Mutations in a minibinder against tRNA-guanine(15) transglycosylase

The starting design is a helical minibinder of 68 residues that lays its first three helices against tRNA-guanine(15) transglycosylase from Euryarchaeota, possibly just one domain of that enzyme. Structures and binding changes here are computational predictions, not observations.

Target: MYKRSKYRGFSEALSRSDALKIIRRIADFQFSDGAGEILFPNEVKIVFSTTGKPRQMLLNDRRVATLRPKDGFLTLGILGAESLRRNFSYPRFRVCMMNDVSEFIAEGRNLFAKHVVEVDERIRAGDEVIVVNKEDEILGTGKAILSGNEMLLFERGIAVKIRHGNEASED

Starting design: MDDELVALFKILSPEQVRTFFEKAMERPESRKFLIEELKNSEIVREFFSELMPEISSEEALKILEAMQ

In silico complex, binder last:
């Protein structure tokens, strides 16, 4: 008799090669086909948790992405957002805001719906998104609170809860 | 391919795997990949059946294909 306890093997350590394949597959599922290789080139550093699971991905000691333990999806660092911006045509993954108050997003403050001017219509609530200005320059990354359509329709409320602001964007 | 998704499910809790399936079904890009996994991997179908009790993998596949 075969006993299937497939989700009870969660404690097994992963090789770096296997972890790389897994995080790339997650990125393809979460963002788009091809995103995994764009975000996680062979030289990416994978920081493992104390239980041997991939936790954080770095390039040159800077965050590309983090694997969320709660649901197995990725959050983006600024480097990861820039990689997606360069390799996927506007407006994919983007929430575009007016320039007037964009410095507040770069400082890490939340984006309100009234300041959103254009958006990837495929965005759903809970998605990891890229916040850009009108020139398609990265301001930050965060979690969509509203869907793309809701962001354009609503005049009140938080559209994106900012996770990382791009503090280097001081203009 | 199915090895990577199975490996991911082994590092997630049952609740996390259920959340992964729910999010994957809601998103157009991920639907395509989920359809392929459900067709081609008995192990993924077994995870799905165990963790998504309201809908069989066969019913889910029909709905997802109709949404393409």
């Amino acid at each position: 008799m075969y006993k299937r306890s497939k989700y009870r093997g969660f404690s097994e350590a992963l090789s770096r090669s296997d972890a790389l394949k897994i995080i790339r597959r997650i990125a393809d599922f979460q963002f788009s086909d091809g995103a995994g290789e764009i975000l996680f080139p062979n030289e990416v550093k994978i920081v493992f948790s104390t239980t041997g699971k991939p936790r954080q991905m770095l390039l040159n000691d800077r965050r590309v992405a983090t694997l969320r333990p709660k649901d197995g999806f990725l959050t983006l660092g600024i480097l990861g957002a820039e990689s997606l911006r360069r390799n996927f045509s506007y407006p994919r993954f983007r929430v575009c805001m007016m320039n007037d108050v964009s410095e507040f997003i770069a400082e890490g403050r939340n984006l309100f719906a009234k300041h959103v001017v254009e958006v990837d219509e495929r965005i759903r609530a809970g998605d990891e998104v890229i916040v850009v200005n009108k020139e398609d320059e990265i301001l930050g990354t965060g979690k969509a609170i509203l869907s793309g359509n809701e962001m354009l329709l609503f005049e009140r409320g938080i559209a994106v809860k900012i996770r990382h602001g791009n503090e280097a964007s001081e203009d | 391919m199915d090895d990577e998704l199975v490996a991911l499910f082994k590092i997630l809790s049952p609740e996390q795997v259920r959340t992964f399936f729910e999010k994957a079904m809601e998103r157009p890009e991920s639907r395509k990949f989920l359809i392929e996994e459900l067709k081609n991997s008995e192990i993924v179908r077994e995870f799905f059946s165990e963790l998504m009790p309201e809908i069989s993998s066969e019913e889910a596949l029909k709905i997802l294909e109709a949404m393409q």

The binder's first helix rests on the target's Ile22 and Ile26. Its second reaches the target loop from Pro69 to Asp71 and, along with the third, covers the target's Phe29. Salt bridges to the target's Arg25, Asp71, Arg92, Arg122 and Asp127 surround this nonpolar patch. Each mutant is built from and compared with the incumbent, the best design so far.

M67K changes a residue in the binder's fifth helix that has no steady target contact. Modelling suggests poorer binding. The mutant cannot be placed reliably on the target, and the contacts do not explain why.

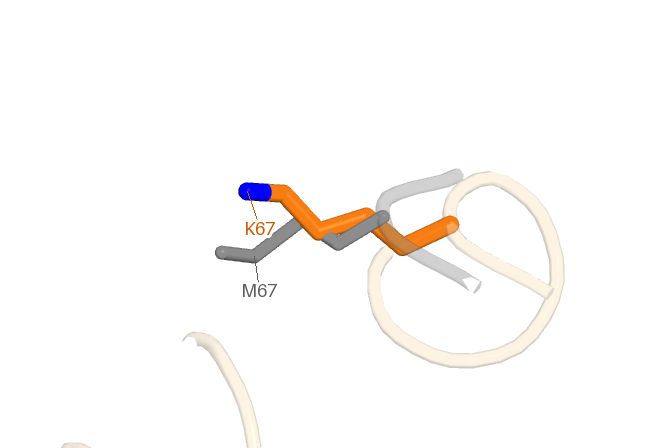
M67K, with no target residue near enough to draw; close-ups show old side chains in gray, new ones in orange and target residues in blue. The close-ups each come from a single predicted structure, whose polar contacts are dashed; only those that persist from model to model count as bonds in the text.

A7S, Q16S and E46P come together. The binder's Ala7 touches the target's Ile22, Gln16 hydrogen-bonds to the backbone of the target's Pro69 and Lys70, and Glu46 touches the target's Arg4. In this binder, the trio leaves predicted binding about the same and is not kept. The pose shifts and Pro46 makes no steady contact, but Ser7 still meets Ile22 and Ser16 keeps the backbone bonds, suggesting that a smaller hydrogen-bond donor can serve there.

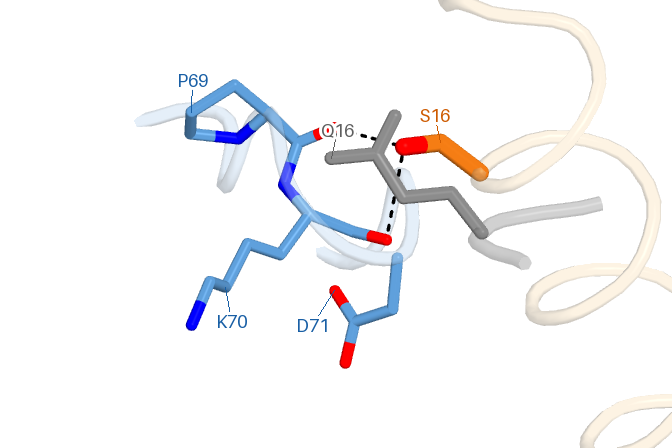
Q16S beside the target's Pro69, Lys70 and Asp71.

S13T, E37I and E50I replace the binder's Glu37, which pairs with the target's Arg25, and two residues without steady contacts. Owing to these mutations, the modelled complex weakens. Its pose is uncertain. Isoleucine cannot form the salt bridge, a plausible cost, though this mutant does not isolate it.

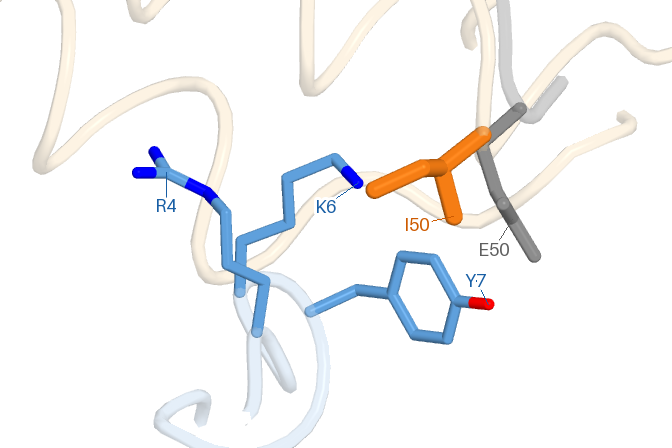
E50I, laid onto the incumbent's pose, near the target's Arg4, Lys6 and Tyr7.

F20L removes a binder ring that lies against the target's Phe29 and Phe73. What it produces is weaker predicted binding, with no dependable pose. Leucine is hydrophobic too, but probably lacks the reach and flat face that suit these aromatic neighbours.

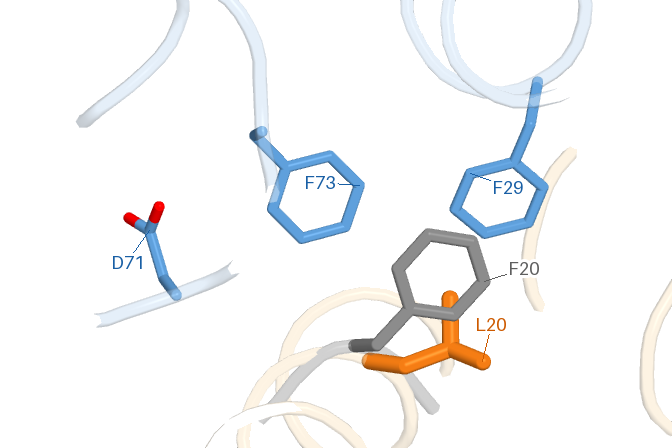
F20L among the target's Phe29, Asp71 and Phe73.

E4N, F47I and L51V alter the binder's Glu4, which rests against the target's Lys21 and Arg25, and two fourth-helix residues lacking steady contacts. The computed interface is likely worse than the incumbent's, and its geometry is unclear. All three new residues are poorer helix formers, so the fold may suffer, but their effects cannot be separated.

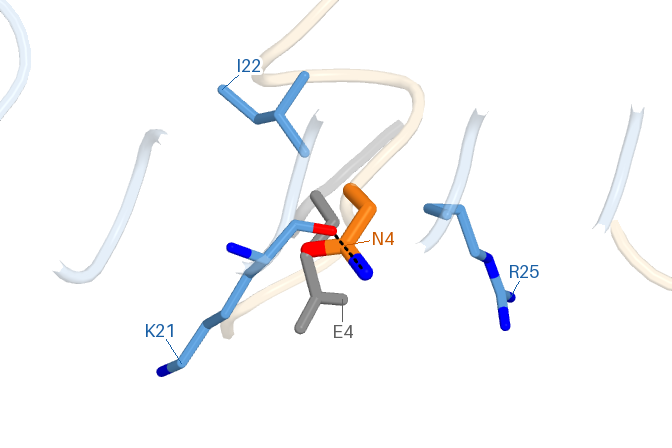
E4N near the target's Lys21, Ile22 and Arg25.

Q16F replaces the binder amide that bonds to the backbone of the target's Pro69 and Lys70. The predicted verdict is destabilizing for binding. No reliable pose emerges. A bulky ring with no donor seems a poor partner for this polar loop.

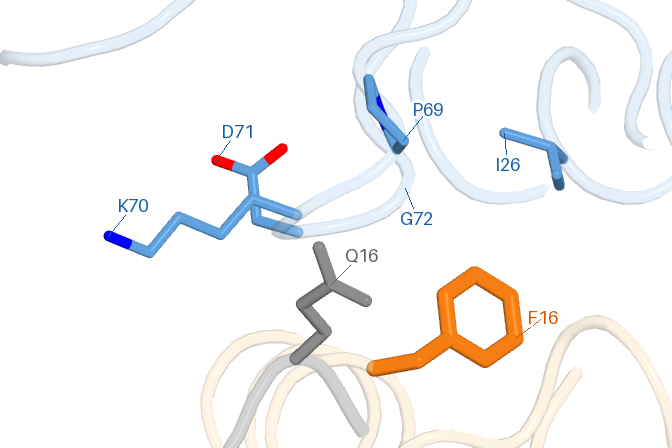
Q16F beside the target loop from Pro69 to Gly72.

L5I, K10L and L12E are combined. The binder's Leu5 has no steady contact, Lys10 grazes the target's Lys6 and Phe10, and Leu12 touches the target's Gly72. Modelling the set suggests poorer binding, without a trustworthy pose. A new carboxylate near the target's Asp71 might be repelled, although any of the mutations could be responsible.

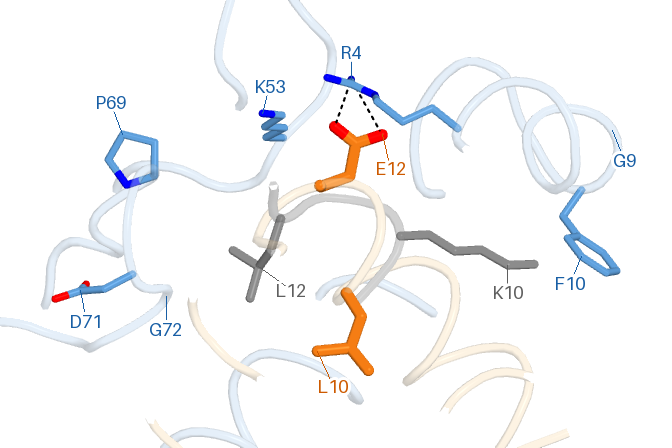
L12E and K10L with the target's Phe10, Lys53, Asp71 and Gly72.

E29N shortens and neutralizes the binder's Glu29, which forms salt bridges with the target's Arg92 and Arg122. In this binder, it is predicted to reduce binding. The placement becomes uncertain, perhaps because the pull toward those arginines is gone.

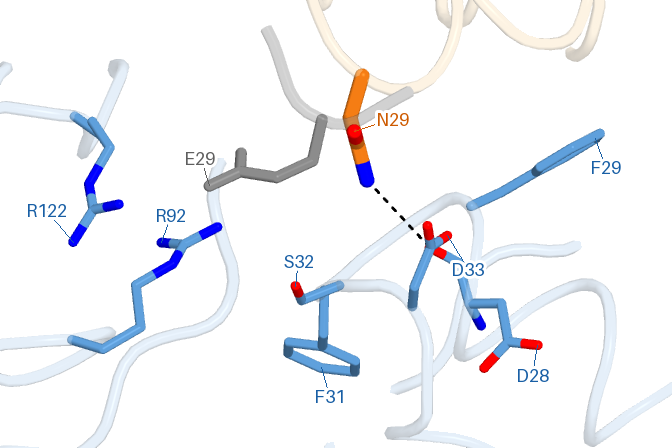
E29N near the target's Phe31, Arg92 and Arg122.

F33L changes a third-helix binder residue that lies against the target's Phe29. Owing to F33L, the modelled complex strengthens greatly, and this mutant becomes the incumbent. Leu33 meets the target's Asp28 and Asp33 as well as Phe29. The binder's Met1 gains the target's Asp18 and Lys21, and its Leu5 reaches Phe29. Meanwhile its Leu12, Thr19 and Phe20 lose the target's Gly72, Asp71 and Phe73, respectively. The smaller side chain probably lets the binder settle closer to the target helix bearing Phe29.

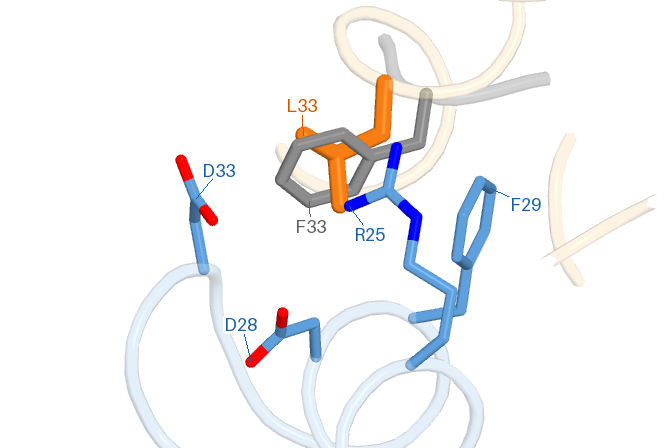
F33L with the target's Arg25, Asp28, Phe29 and Asp33.

E29Q keeps the length of the binder's Glu29 but removes the charge that pairs with the target's Arg92 and Arg122. What it produces is weaker predicted binding. Gln29 bonds to the backbone of the target's Gln30 and touches its Phe31, while the binder's Glu26 loses a backbone hydrogen bond to the target's Arg124. In this setting, the new contacts apparently do not repay the losses.

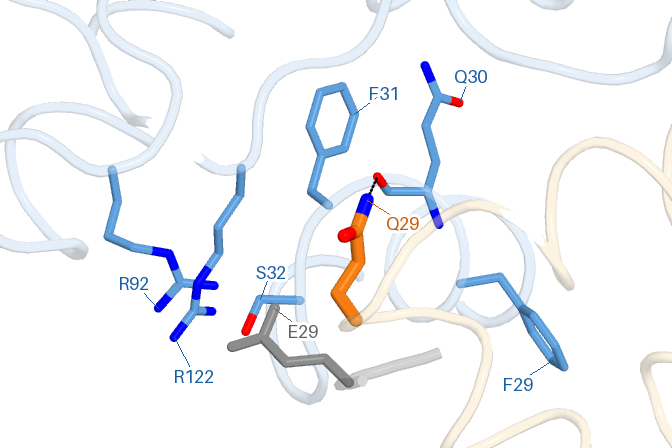
E29Q beside the target's Gln30, Phe31, Arg92 and Arg122.

R27H, L33W and E37D alter the binder's salt bridges to the target's Asp127 and Arg25, along with the leucine against the target's Phe29. The computed interface is likely far worse than the incumbent's, with no settled pose. Tryptophan may crowd a site where leucine outdoes phenylalanine, but the shorter side chains at the salt bridges could also contribute.

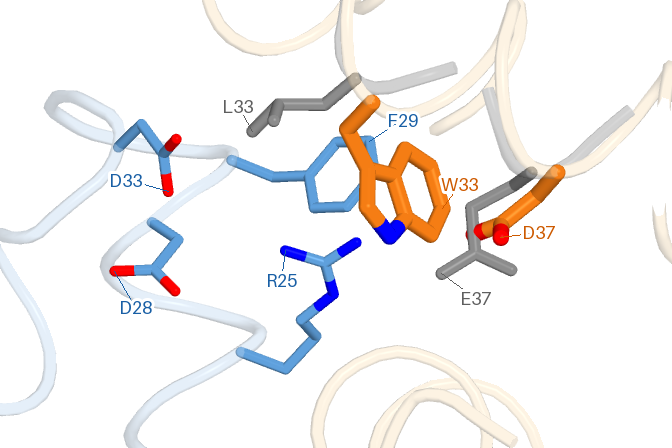
L33W and E37D, laid onto the incumbent's pose, with the target's Arg25, Asp28, Phe29 and Asp33.

L8W, F9V and I43Q change the binder's Leu8, seated on the target's Ile22 and Ile26, and two residues without steady contacts. The predicted verdict is strongly destabilizing for binding. The mutant has no reliable placement. Tryptophan may be too large for that seat, or the other mutations may loosen the binder's core.

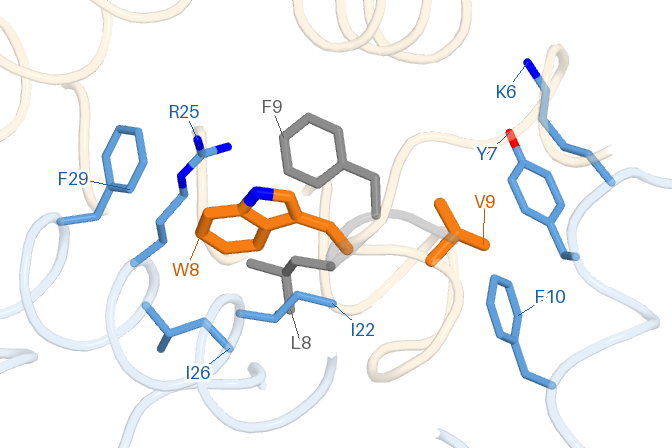
L8W and F9V near the target's Phe10, Ile22, Ile26 and Phe29.

S30G strips the side chain from the binder's Ser30, which touches the target's Phe29. Modelling suggests much poorer binding, and the pose is unresolved. Glycine probably both leaves a gap over the ring and makes the third helix more flexible.

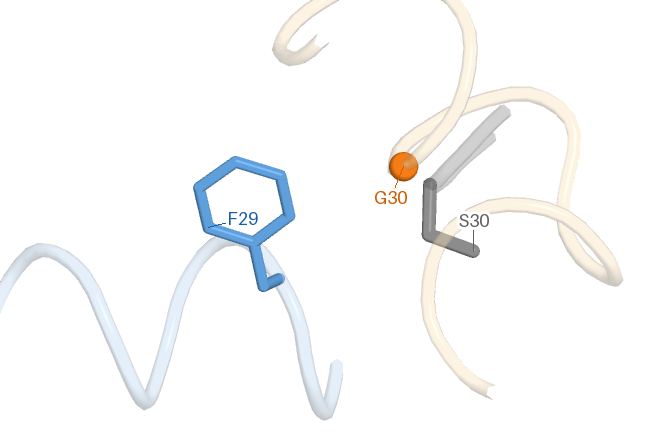
S30G beside the target's Phe29.

K23I replaces a binder lysine lying along the target's Phe73. In this binder, it sharply reduces predicted binding. Ile23 still touches Phe73, and the binder's Phe20 regains that ring, but its Glu26 loses the bond to the target's Arg124. Lysine's flexibility and charge, near the target's Asp71, may matter more than added hydrophobicity.

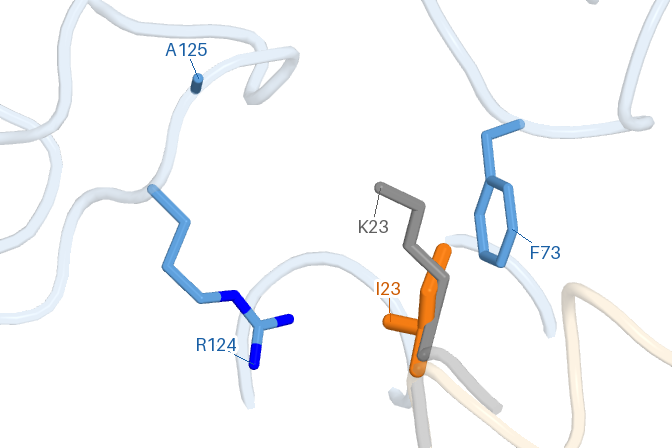
K23I with the target's Phe73, Arg124 and Ala125.

Q16E puts an acid in place of the binder amide bonded to the backbone of the target's Pro69 and Lys70. Owing to Q16E, the modelled complex weakens greatly. Glu16 gains a salt bridge with the target's Lys53 but loses the backbone bonds. Glutamine and serine can donate hydrogen bonds, whereas glutamate and phenylalanine cannot, so this loop appears to want a donor.

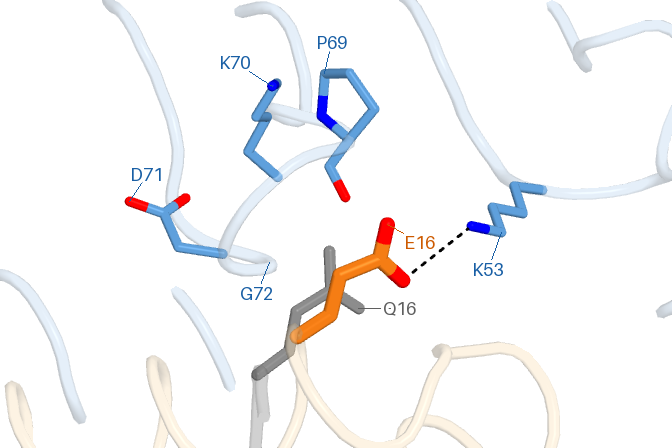
Q16E with the target's Lys53, Pro69, Lys70 and Asp71.

R27Q neutralizes the binder's Arg27, which pairs with the target's Asp127 but also lies against the target's like-charged Arg124. What it produces is roughly unaltered predicted binding, and the incumbent stays. Gln27 hydrogen-bonds to Asp127, so relief from repulsion may offset the lost salt bridge.

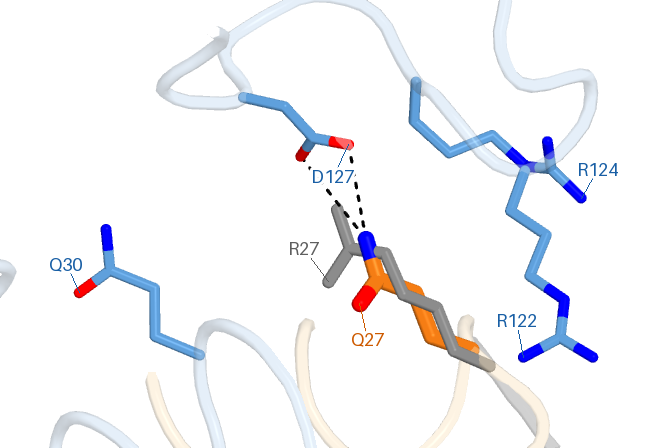
R27Q near the target's Arg122, Arg124 and Asp127.

L34M lengthens a binder residue that only skims the target's Phe29. The computed interface is likely worse than the incumbent's. Met34 sits more fully against Phe29, and the binder's Phe20 regains the target's Phe73, so the contacts do not account for the decline.

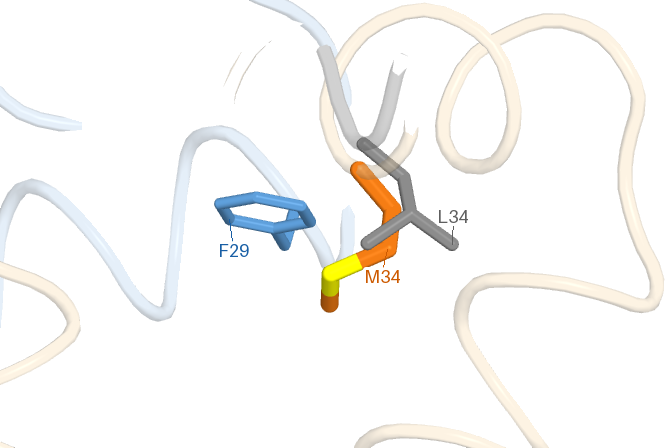
L34M beside the target's Phe29.

L5I, Q16K and R27W alter the binder's contacts with the target's Phe29, its Pro69 and Lys70 backbone, and its Asp127, respectively. The predicted verdict is strongly destabilizing for binding, with no credible pose. Lysine can donate hydrogen bonds but may be repelled by the target's Lys53 and Lys70, and tryptophan is bulky for a charged site. Neither explanation is tested separately.

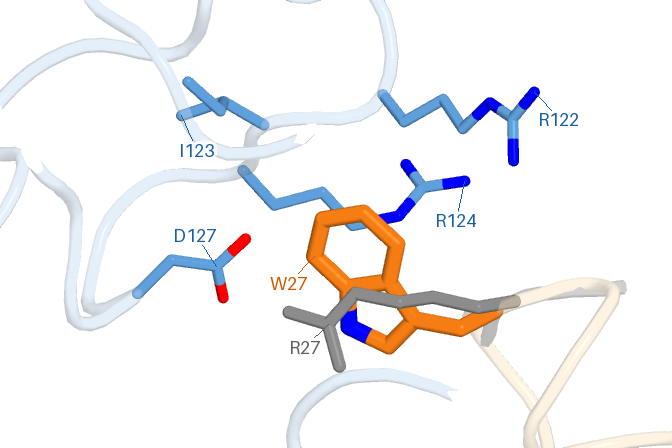
R27W, laid onto the incumbent's pose, near the target's Arg122, Arg124 and Asp127.

E4P, A7G and E29Q are made together. The binder's Glu4 touches the target's Lys21 and Arg25, Ala7 touches the target's Ile22, and Glu29 pairs with the target's Arg92 and Arg122. Modelling suggests better binding, and this mutant becomes the incumbent. Pro4 keeps Glu4's partners, Gly7 only brushes Ile22, and Gln29 lightly meets the target's Phe31 and Arg92. Since E29Q alone is unfavorable, the gain presumably involves one or both first-helix mutations. Proline may steady the start of that helix, or glycine may let it sit closer.

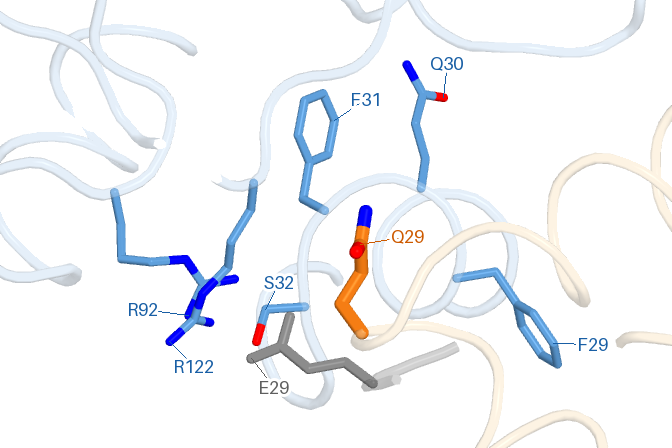
E29Q with the target's Phe31, Arg92 and Arg122.

The best design overall carries E4P, A7G, E29Q and F33L. Its modelled interface is confident, and its predicted binding is far better than the starting design's.

Final design: MDDPLVGLFKILSPEQVRTFFEKAMERPQSRKLLIEELKNSEIVREFFSELMPEISSEEALKILEAMQ

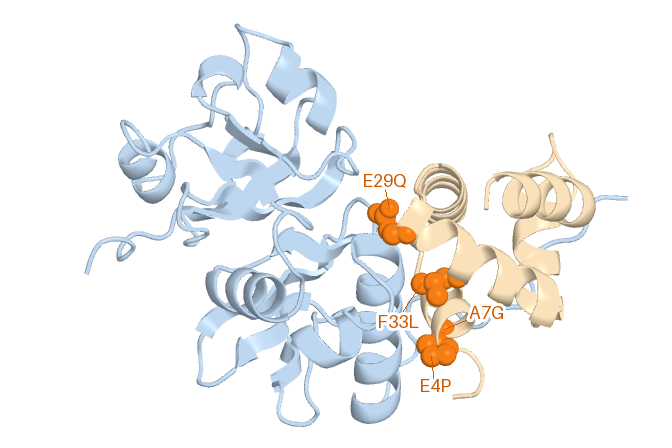
The final complex, with the target in pale blue, the binder in pale orange and the side chains that differ from the start as orange spheres.

The predictions favor a binder fitted closely around the target's Phe29, which binder residues Leu5, Phe20, Ala24, Ser30 and Leu33 surround. Position 33 does best with leucine, 20 prefers its aromatic ring, 30 prefers serine to glycine, and neighbouring 34 prefers leucine to methionine. Binder position 16 suits a neutral hydrogen-bond donor for the target's Pro69 and Lys70 backbone. Lysine is favored at 23, over the target's Phe73, while either arginine or glutamine at 27 can engage the target's Asp127.

The best model also keeps binder Leu8 on the target's Ile22 and Ile26, and binder Glu37 paired with the target's Arg25, though neither is tested alone. Proline at 4 and glycine at 7 are supported only together with glutamine at 29; otherwise glutamate is favored at 29. The predictions argue against an acid or a ring at 16 and, less certainly, against tryptophan at 8, 27 or 33. They also caution against adding contacts for their own sake, since a new salt bridge or extra packing can accompany weaker computed binding.